# A nanobody against a bacterial DUF5615 domain-containing protein

The starting design was a 123-residue nanobody (VHH) with no reliably placed position on its target, a bacterial DUF5615 domain-containing protein. All structures and binding effects described here were computational predictions, not measurements.

Target sequence: MKIYADENIERSIVEGLRRRRIEVISARELGYHGKSDEFHIKKASELKAVILTHDVDFIKMAQEAKANHCGIIFSHPKNVTIGQCIRDVELIVSILTDEDMQNHIEFL

Starting design: QVQLVESGGGLVQAGGSLRLSCAASGSIGNINTMGWYRQAPGKERELVAAILRRGAKLYADSVKGRFTISRDNAKNTVYLQMNSLKPEDTAVYYCNFLEYDGSSDYDDDSEYWGKGTPVTVSS

Computed backbone of the complex, before any changes:
Amino acid sequence: MKIYADENIERSIVEGLRRRRIEVISARELGYHGKSDEFHIKKASELKAVILTHDVDFIKMAQEAKANHCGIIFSHPKNVTIGQCIRDVELIVSILTDEDMQNHIEFL
Amino acid sequence: QVQLVESGGGLVQAGGSLRLSCAASGSIGNINTMGWYRQAPGKERELVAAILRRGAKLYADSVKGRFTISRDNAKNTVYLQMNSLKPEDTAVYYCNFLEYDGSSDYDDDSEYWGKGTPVTVSS
Repeated sequence: MKIYADENIERSIVEGLRRRRIEVISARELGYHGKSDEFHIKKASELKAVILTHDVDFIKMAQEAKANHCGIIFSHPKNVTIGQCIRDVELIVSILTDEDMQNHIEFL
Repeated sequence: QVQLVESGGGLVQAGGSLRLSCAASGSIGNINTMGWYRQAPGKERELVAAILRRGAKLYADSVKGRFTISRDNAKNTVYLQMNSLKPEDTAVYYCNFLEYDGSSDYDDDSEYWGKGTPVTVSS
């Protein structure tokens, strides 16, 4: 399972997941500043990656949507610490398959 | 210091049921994620089920439809209801709690493990 971290996901989360041998594609590292949520959903789908985001707009787009996606993990930055986010993403990656995540939204 | 105490293990015939409990003793802050792991003889410890902070339940494929994780936040207790047990479920079962410490550094999160409760499923 690949993770596509949007531009707002903390570097510590990206690095913590990589230390746990999880493949993480960082929108920040690719220079995708200022891109729309639609751009990120499309990019993640092309990469067959689950989106990790703090942005509720991805959820709204998926729910109203029309867009299929490979999965979304939502972490509210005020309610979920960096460590909790890393730990819960590790649990999801260890138990759920890419098929389980298709068009699925996991709230942390 | 926090200690986790598992109970409910034992010997059961195939097709039977067991309910495991794991309670935290001592003073605990905000517990976020609770889980059950198991380790069979000669195998690595594997995740069986987890319940996330917001109540989402995750299950290994090998136990889906047979096991149910639940929790009682007032008692800081996590449960594993194990139905339709099979000999391959034979293992020592461990509970695991992740405590939220308020830090942005993930290395500071406290993780607690129980001592384990043995489960034997005879054919």

Numbering runs sequentially along each chain rather than by an antibody scheme. Target residues are labelled as such; all others are the binder's. Each variant was built on the best design so far and compared with it.

## CDR3 and its neighbouring loops

The first variant was p.Leu98Phe, in CDR3, where the leucine had no assignable partners. With this change, the complex was predicted to be more stable. A defined pose emerged, with Phe98 against target Gly83, Gln84 and Arg87. The broad ring probably covered the helix surface left open by the glycine and the flank of the arginine. The change was kept.

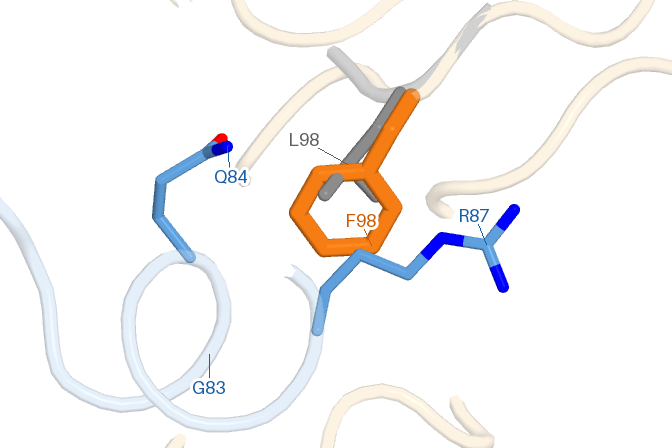
Close-up of p.Leu98Phe with target Gly83, Gln84 and Arg87, showing the old side chain in gray, the new one in orange and target residues in blue. Only one of the repeated predictions is pictured each time, with dashes for its possible hydrogen bonds; the text follows the consensus of the predictions, so the two can differ.

Next came p.Leu52Val + p.Ser103Ala + p.Tyr106Phe. Leu52, in CDR2, rested on target Asp88. In CDR3, Ser103 had no stable partner, while Tyr106 hydrogen-bonded to target Arg20 and lay on target Gly83 and Ile86. Predicted binding was greatly reduced, and no reliable pose remained. The shorter side chain at 52 or the missing hydroxyl at 106 could have been responsible. The set was dropped.

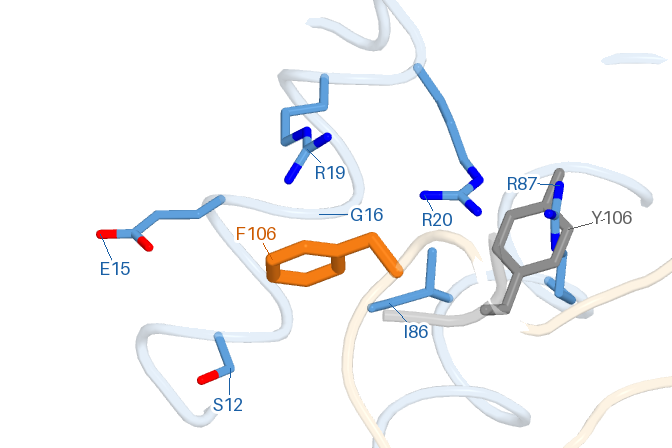
Close-up of p.Tyr106Phe with target residues including Arg19, Arg20, Ile86 and Arg87.

In p.Thr33Ser + p.Tyr100Leu + p.Gly102Asp, the original Thr33 of CDR1 hydrogen-bonded to target Asp88, Tyr100 lay against target Thr81 and Gln84, and Gly102 had no lasting contact. This variant performed better in the predictions than the best design so far. Ser33 retained the bond, Leu100 settled on target Gly83, and Asp102 hydrogen-bonded to target Thr81. Leu52 also reached target Leu91, Ile92 and Glu106, although Tyr37 lost a bond to target Arg87. Closer seating may explain the gain, which belonged to the set as a whole. All three were carried forward.

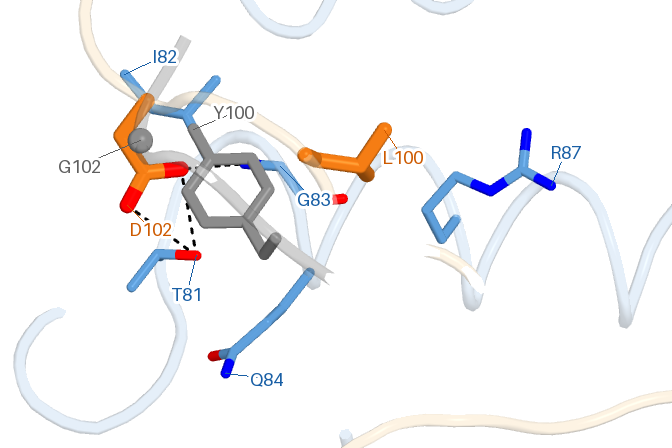
Close-up of p.Tyr100Leu + p.Gly102Asp with target Thr81, Gly83 and Gln84, the old binder superposed on the new pose.

## The polar contacts of CDR1 and the interface rim

The change p.Asn32Asp altered a CDR1 residue with no persistent target contact. The computed outcome was a looser binder. Asp32 touched target Gln84 but sat near the like charge of target Asp88, and Ser33 lost its bond to that aspartate. Repulsion in this particular pose was a plausible cause, and Asn32 stayed.

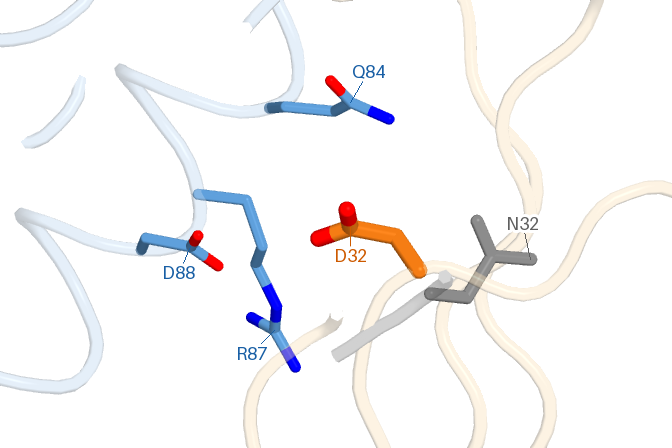
Close-up of p.Asn32Asp with target Gln84, Arg87 and Asp88.

The variant p.Arg54Gly + p.Ser104Asp + p.Glu111Asp replaced a CDR2 arginine lying on target Leu108 and two CDR3 residues without steady partners. Its predicted effect was to reduce binding. Asp104 touched target Ile82 and Asp111 formed a salt bridge with target Arg87, but Gly54 made no contact and Arg53 lost its bond to the backbone of target Asn79. A weaker CDR2 hold may have outweighed the additions. The set was not kept.

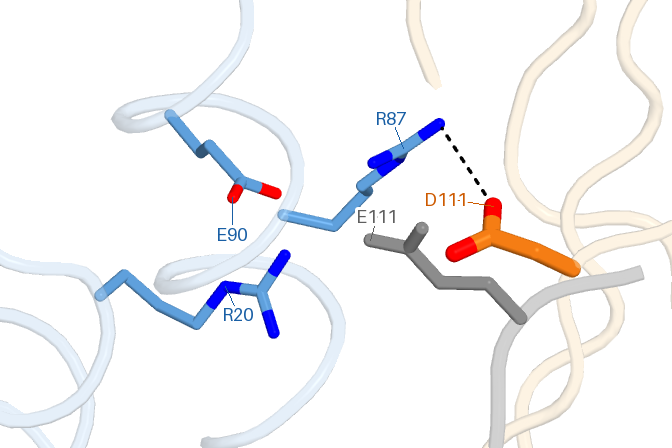
Close-up of p.Glu111Asp with target Arg20, Arg87 and Glu90.

In p.Ala56Thr + p.Ser104Asp + p.Asp109Ala, Ala56 of CDR2 had only grazed target Glu106, and neither CDR3 residue had held a contact. Modelled binding rose. Thr56 hydrogen-bonded to target Glu106, Asp104 bonded to target Ser12, and Ala109 remained free. The unchanged Asp107 gained a salt bridge with target Arg19. New polar contacts from both loops probably helped, though Asp104 had also appeared in the preceding, weaker variant. This became the best design so far.

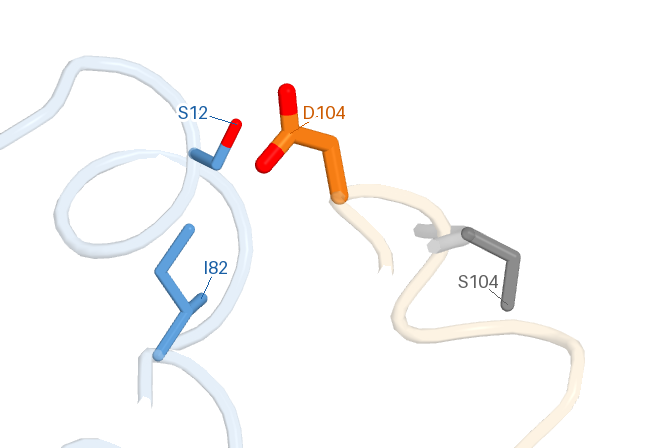
Close-up of p.Ser104Asp with target Ser12 and Ile82.

The change p.Ser33Gly removed the hydroxyl that bonded to target Asp88. The complex was predicted to be about as stable as before. Gly33 only brushed target Leu91, while Asn32 and Leu100 gained contact with target Gln84 and Asp104 bonded to target Thr81. The serine's bond therefore seemed dispensable, perhaps because others compensated. Ser33 was retained.

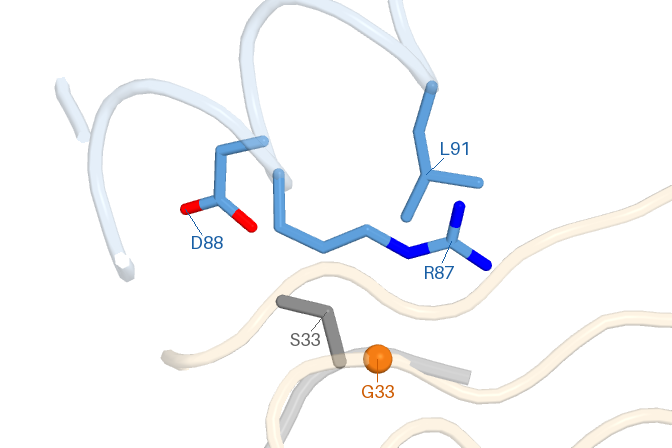
Close-up of p.Ser33Gly with target Arg87, Asp88 and Leu91.

## CDR2 and the surface from target Leu91 to Leu108

The single change p.Leu52Ser replaced the leucine nestled among target Asp88, Leu91, Ile92 and Glu106. Binding was expected to be sharply reduced. Ser52 held no contact, and the nanobody adopted a different pose. A small polar side chain apparently could not replace leucine as a hydrophobic anchor, so Leu52 stayed.

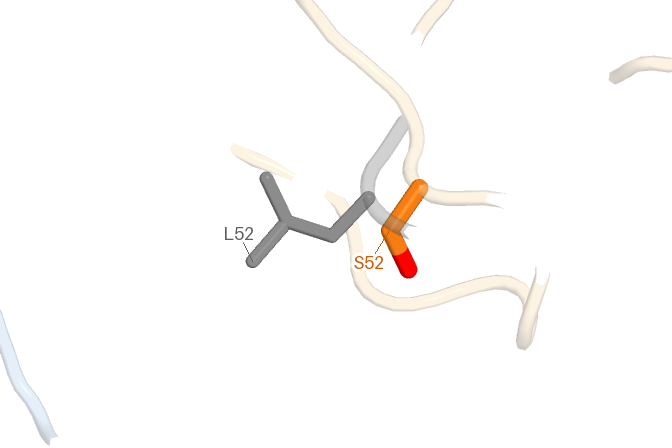
Close-up of p.Leu52Ser, the old binder superposed on the new pose, with no target residue near enough to draw.

Before p.Thr56Gln + p.Tyr59Phe + p.Leu100Glu, Thr56 bonded to target Glu106, Tyr59 grazed target Ile95, and Leu100 covered target Gly83. The variant performed far worse in the predictions. Gln56 merely skimmed target Glu106 and Phe107, Phe59 still grazed target Ile95, and Glu100 bonded to target Gln84 instead of covering the glycine. Losing the threonine's bond and the leucine's nonpolar contact may both have mattered. None was adopted.

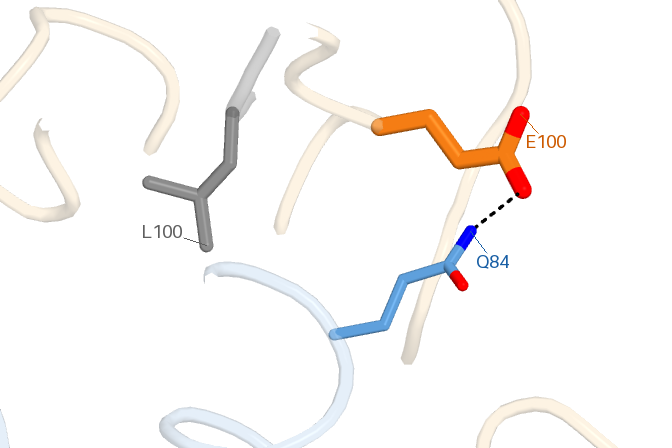
Close-up of p.Leu100Glu with target Gln84, the old binder superposed on the new pose.

The set p.Leu52Phe + p.Arg53Asn + p.Tyr106Phe altered Leu52, in its site by target Leu91 and Ile92, and two other contact residues. Arg53 lay on target Gln84, bonded to the backbone of target Asn79, and used its own backbone to bond to target Asp88. Tyr106 rested on target Gly16, Arg20 and Ile86. The computed result was a much looser binder. Both phenylalanines found packing partners, but the pose shifted, Asn53 scarcely reached target Gln84, and Thr56 lost its bond. Lost reach at 53 or extra bulk at 52 may have unseated CDR2. The set was discarded.

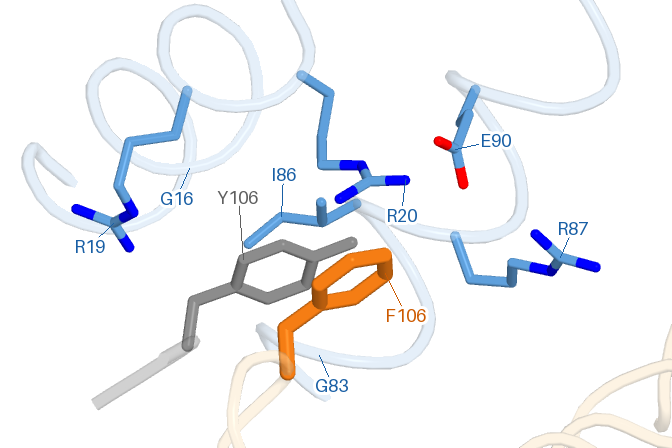
Close-up of p.Tyr106Phe with target residues including Arg20, Ile86, Arg87 and Glu90.

The variant p.Leu52Phe + p.Arg54Tyr + p.Leu58Met lay wholly within CDR2. It changed Leu52 at the same site, Arg54 on target Leu108, and Leu58 on target Ile92, Ile95 and Leu96. Its predicted effect was a large reduction in binding, with no dependable pose. Reshaping all three contacts probably spoiled the fit, though their shares could not be separated. It was set aside.

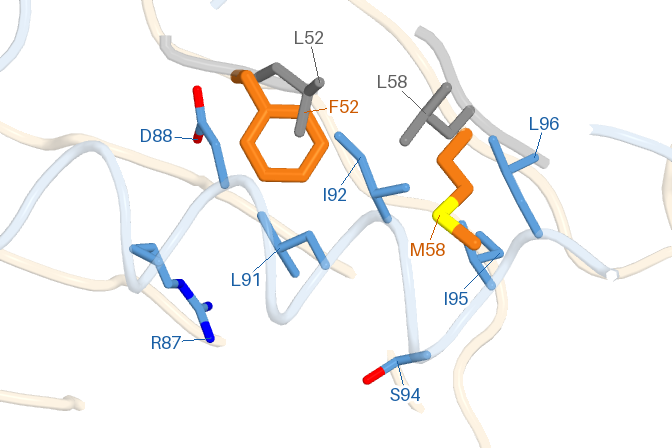
Close-up of p.Leu52Phe + p.Leu58Met with target Asp88, Leu91, Ile92, Ile95 and Leu96, the variant superposed on the earlier pose.

The change p.Leu58Trp addressed only the leucine on target Ile92, Ile95 and Leu96. Modelled binding dropped steeply, and the nanobody could not be placed with confidence. Tryptophan is also hydrophobic, so this aliphatic patch seemed to require leucine's size and shape. Leu58 stayed.

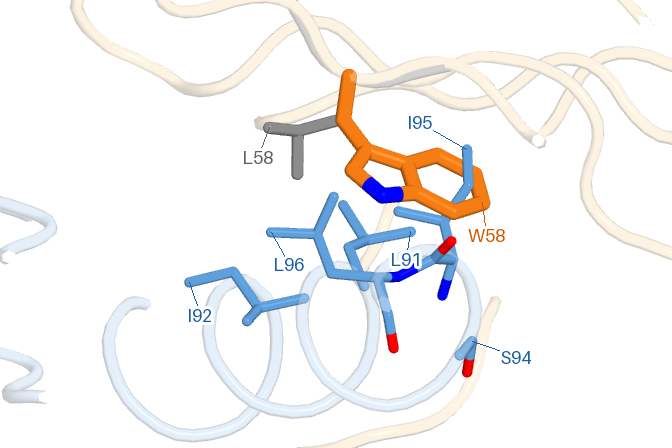
Close-up of p.Leu58Trp with target Leu91, Ile92, Ile95 and Leu96, the variant superposed on the earlier pose.

In p.Leu52Phe + p.Arg54Asn + p.Leu100Met, the outgoing residues lay by target Leu91 and Ile92, on target Leu108, and on target Gly83, respectively. The complex was predicted to be much less stable. Phe52 kept most of the leucine's partners, Asn54 bonded to the backbone of target Phe107, and Met100 covered target Gly83 and Gln84. These contacts did not explain so large a loss, although the withdrawal of Leu47 and Ala50 from target Leu91 may have contributed. The set was dropped.

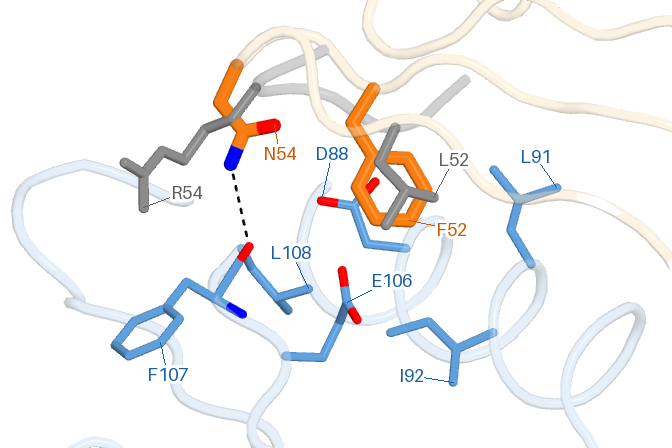
Close-up of p.Leu52Phe + p.Arg54Asn with target Asp88, Leu91, Ile92, Phe107 and Leu108.

The change p.Arg54Trp isolated the arginine lying on target Leu108. Predicted binding was strongly reduced. Trp54 only skimmed target Asn79, Val80 and Leu108, while Arg53 lost its bonds to target Asn79 and Asp88 and Leu52 left target Ile92. The long, flexible arginine probably helped seat the whole loop, and its charge may have suited the nearby target C-terminus. Arg54 was retained.

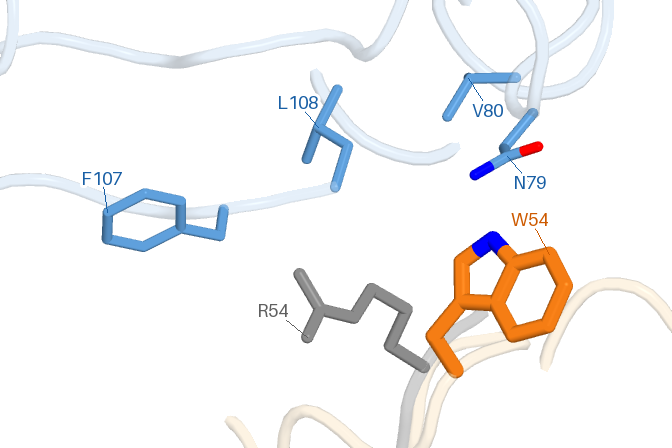
Close-up of p.Arg54Trp with target Asn79, Val80, Phe107 and Leu108.

## The borders of the central contact

The variant p.Ile51Gln changed a CDR2 residue in only glancing contact with target Leu91. It was predicted to perform on par with the best design so far. Gln51 had no steady partner, suggesting that this side chain contributed little to the interface. Ile51 stayed.

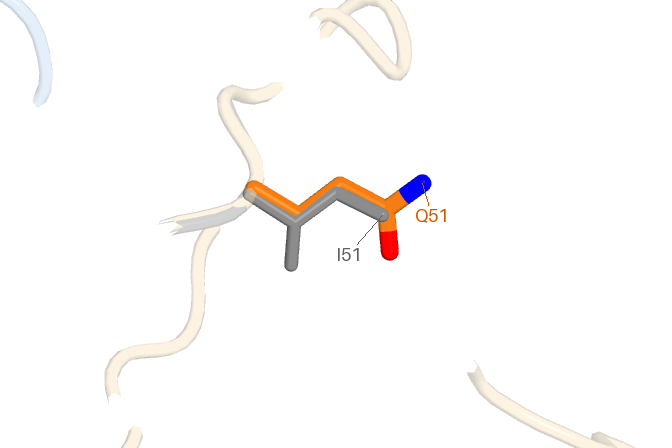
Close-up of p.Ile51Gln, with no target residue near enough to draw.

Before p.Ser33Gln + p.Gly35Leu + p.Tyr59Ser, Ser33 bonded to target Asp88, while Gly35 and Tyr59 just brushed target Arg87 and Ile95, respectively. The computed outcome was a looser binder. Gln33 bonded to target Arg87 and Asp88, both Gln33 and Leu35 pressed on target Leu91, and Ser59 remained peripheral. Leu47, Ala50 and Leu52 all lost target Leu91, so the added bulk may have displaced existing packing. The set was not kept.

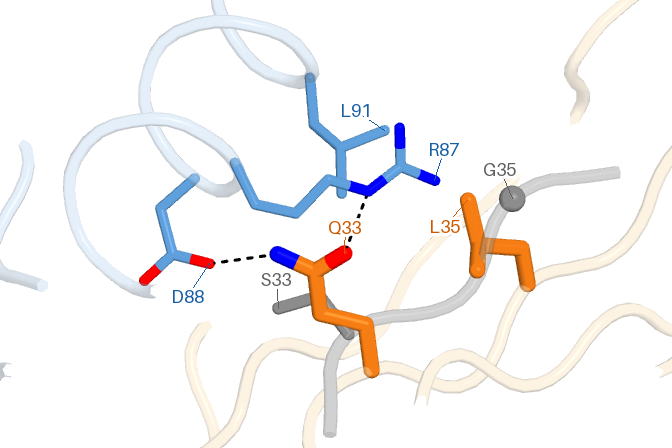
Close-up of p.Ser33Gln + p.Gly35Leu with target Arg87, Asp88 and Leu91.

The change p.Ser103Lys replaced a CDR3 serine at the edge of target Ile82. It did essentially nothing to predicted binding. Lys103 made the same faint contact, as might be expected of a position facing mostly solvent. Ser103 was retained.

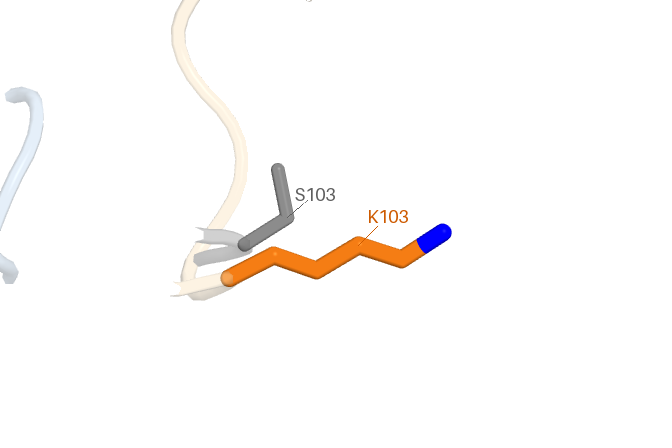
Close-up of p.Ser103Lys, with no target residue near enough to draw.

The set p.Leu52Pro + p.Leu58Tyr + p.Tyr106Lys replaced both CDR2 leucines flanking target Ile92, and the tyrosine on target Gly16, Arg20 and Ile86. Modelled binding fell sharply, leaving no reliable pose. Proline could have distorted CDR2, tyrosine could have misfitted the aliphatic patch, and lysine could have been repelled by target Arg20. None was carried forward.

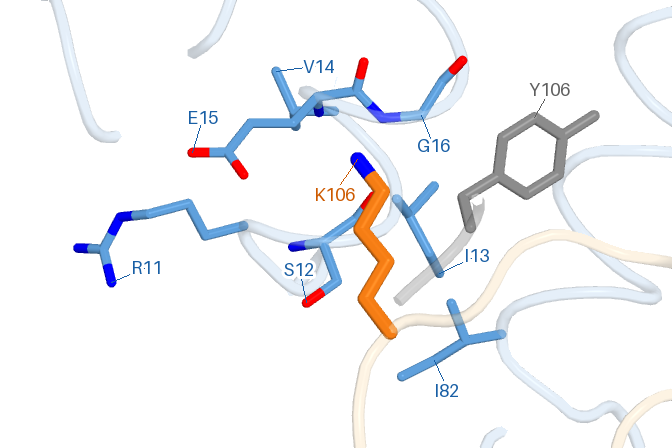
Close-up of p.Tyr106Lys with target Ser12, Glu15, Gly16 and Ile82, the variant superposed on the earlier pose.

The change p.Asn32Asp was then made in the design carrying Thr56, Asp104 and Ala109, where Asn32 still had no steady partner. The complex was predicted to be more stable. Asp32 hydrogen-bonded to target Gln84, Ser33 switched from target Asp88 to Arg87, and Arg54 gained contact with target Asn79 and a bond to the backbone of target Leu108. The intervening changes had perhaps allowed a seating that eased the earlier repulsion from target Asp88. This time the change was kept.

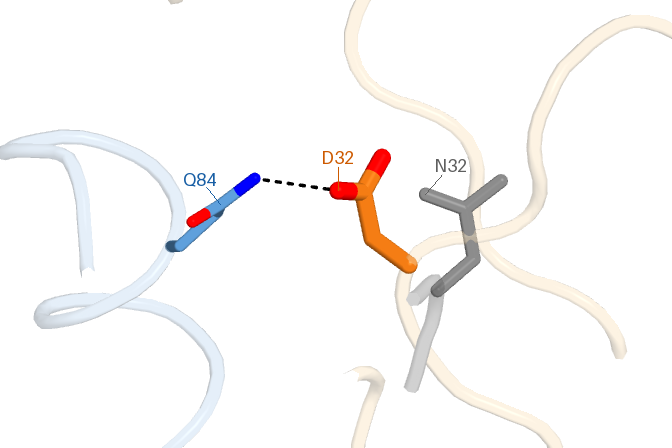
Close-up of p.Asn32Asp with target Gln84.

## What this target wants from a binder

The best design overall carried p.Asn32Asp + p.Thr33Ser + p.Ala56Thr + p.Leu98Phe + p.Tyr100Leu + p.Gly102Asp + p.Ser104Asp + p.Asp109Ala. It had a confidently modelled interface and was predicted to bind far better than the starting design.

Final design: QVQLVESGGGLVQAGGSLRLSCAASGSIGNIDSMGWYRQAPGKERELVAAILRRGTKLYADSVKGRFTISRDNAKNTVYLQMNSLKPEDTAVYYCNFFELDDSDDYDDASEYWGKGTPVTVSS

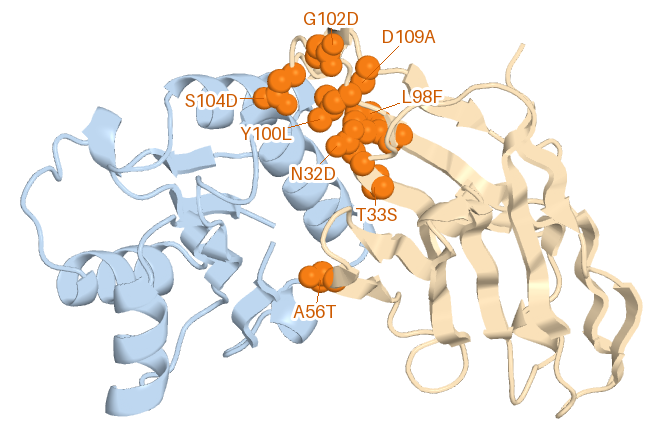
The whole final complex, with the target in pale blue, the binder in pale orange and side chains that differ from the start as orange spheres.

The predictions favored a snug hydrophobic fit along the target helix from Gly83 to Ile95. In the final pose, Phe98 lay on target Arg87, Leu100 on target Gly83 and Gln84, and Leu52 on target Asp88. Leu58 covered target Leu91, Ile92 and Ile95, with framework Leu47 and Ala60 also on the last of these. Single changes supported an aromatic ring at 98, leucines at 52 and 58, and arginine at 54, beside target Asn79 and Leu108. Tyr106 lay among target Arg20, Ile86 and Arg87 and bonded to target Glu90, but was never changed alone.

Around this core, the favored design had complementary polar groups. Asp107 paired with target Arg19 and Arg20, Glu111 with target Arg87, and Lys64 with target Asp100. Asp32 bonded to target Gln84, Ser33 and Asn96 to target Arg87, Thr56 to the backbone of target Phe107, and Asp104 to target Thr81 and the adjoining backbone.

Positions 51 and 103 tolerated the polar replacements tried, and 33 tolerated glycine. The predictions disfavored every variant that replaced Leu52, Arg54 or Leu58, and the one that added bulk at 33 and 35. They favored an acid near target Asp88 only when the surrounding design let it bond to target Gln84.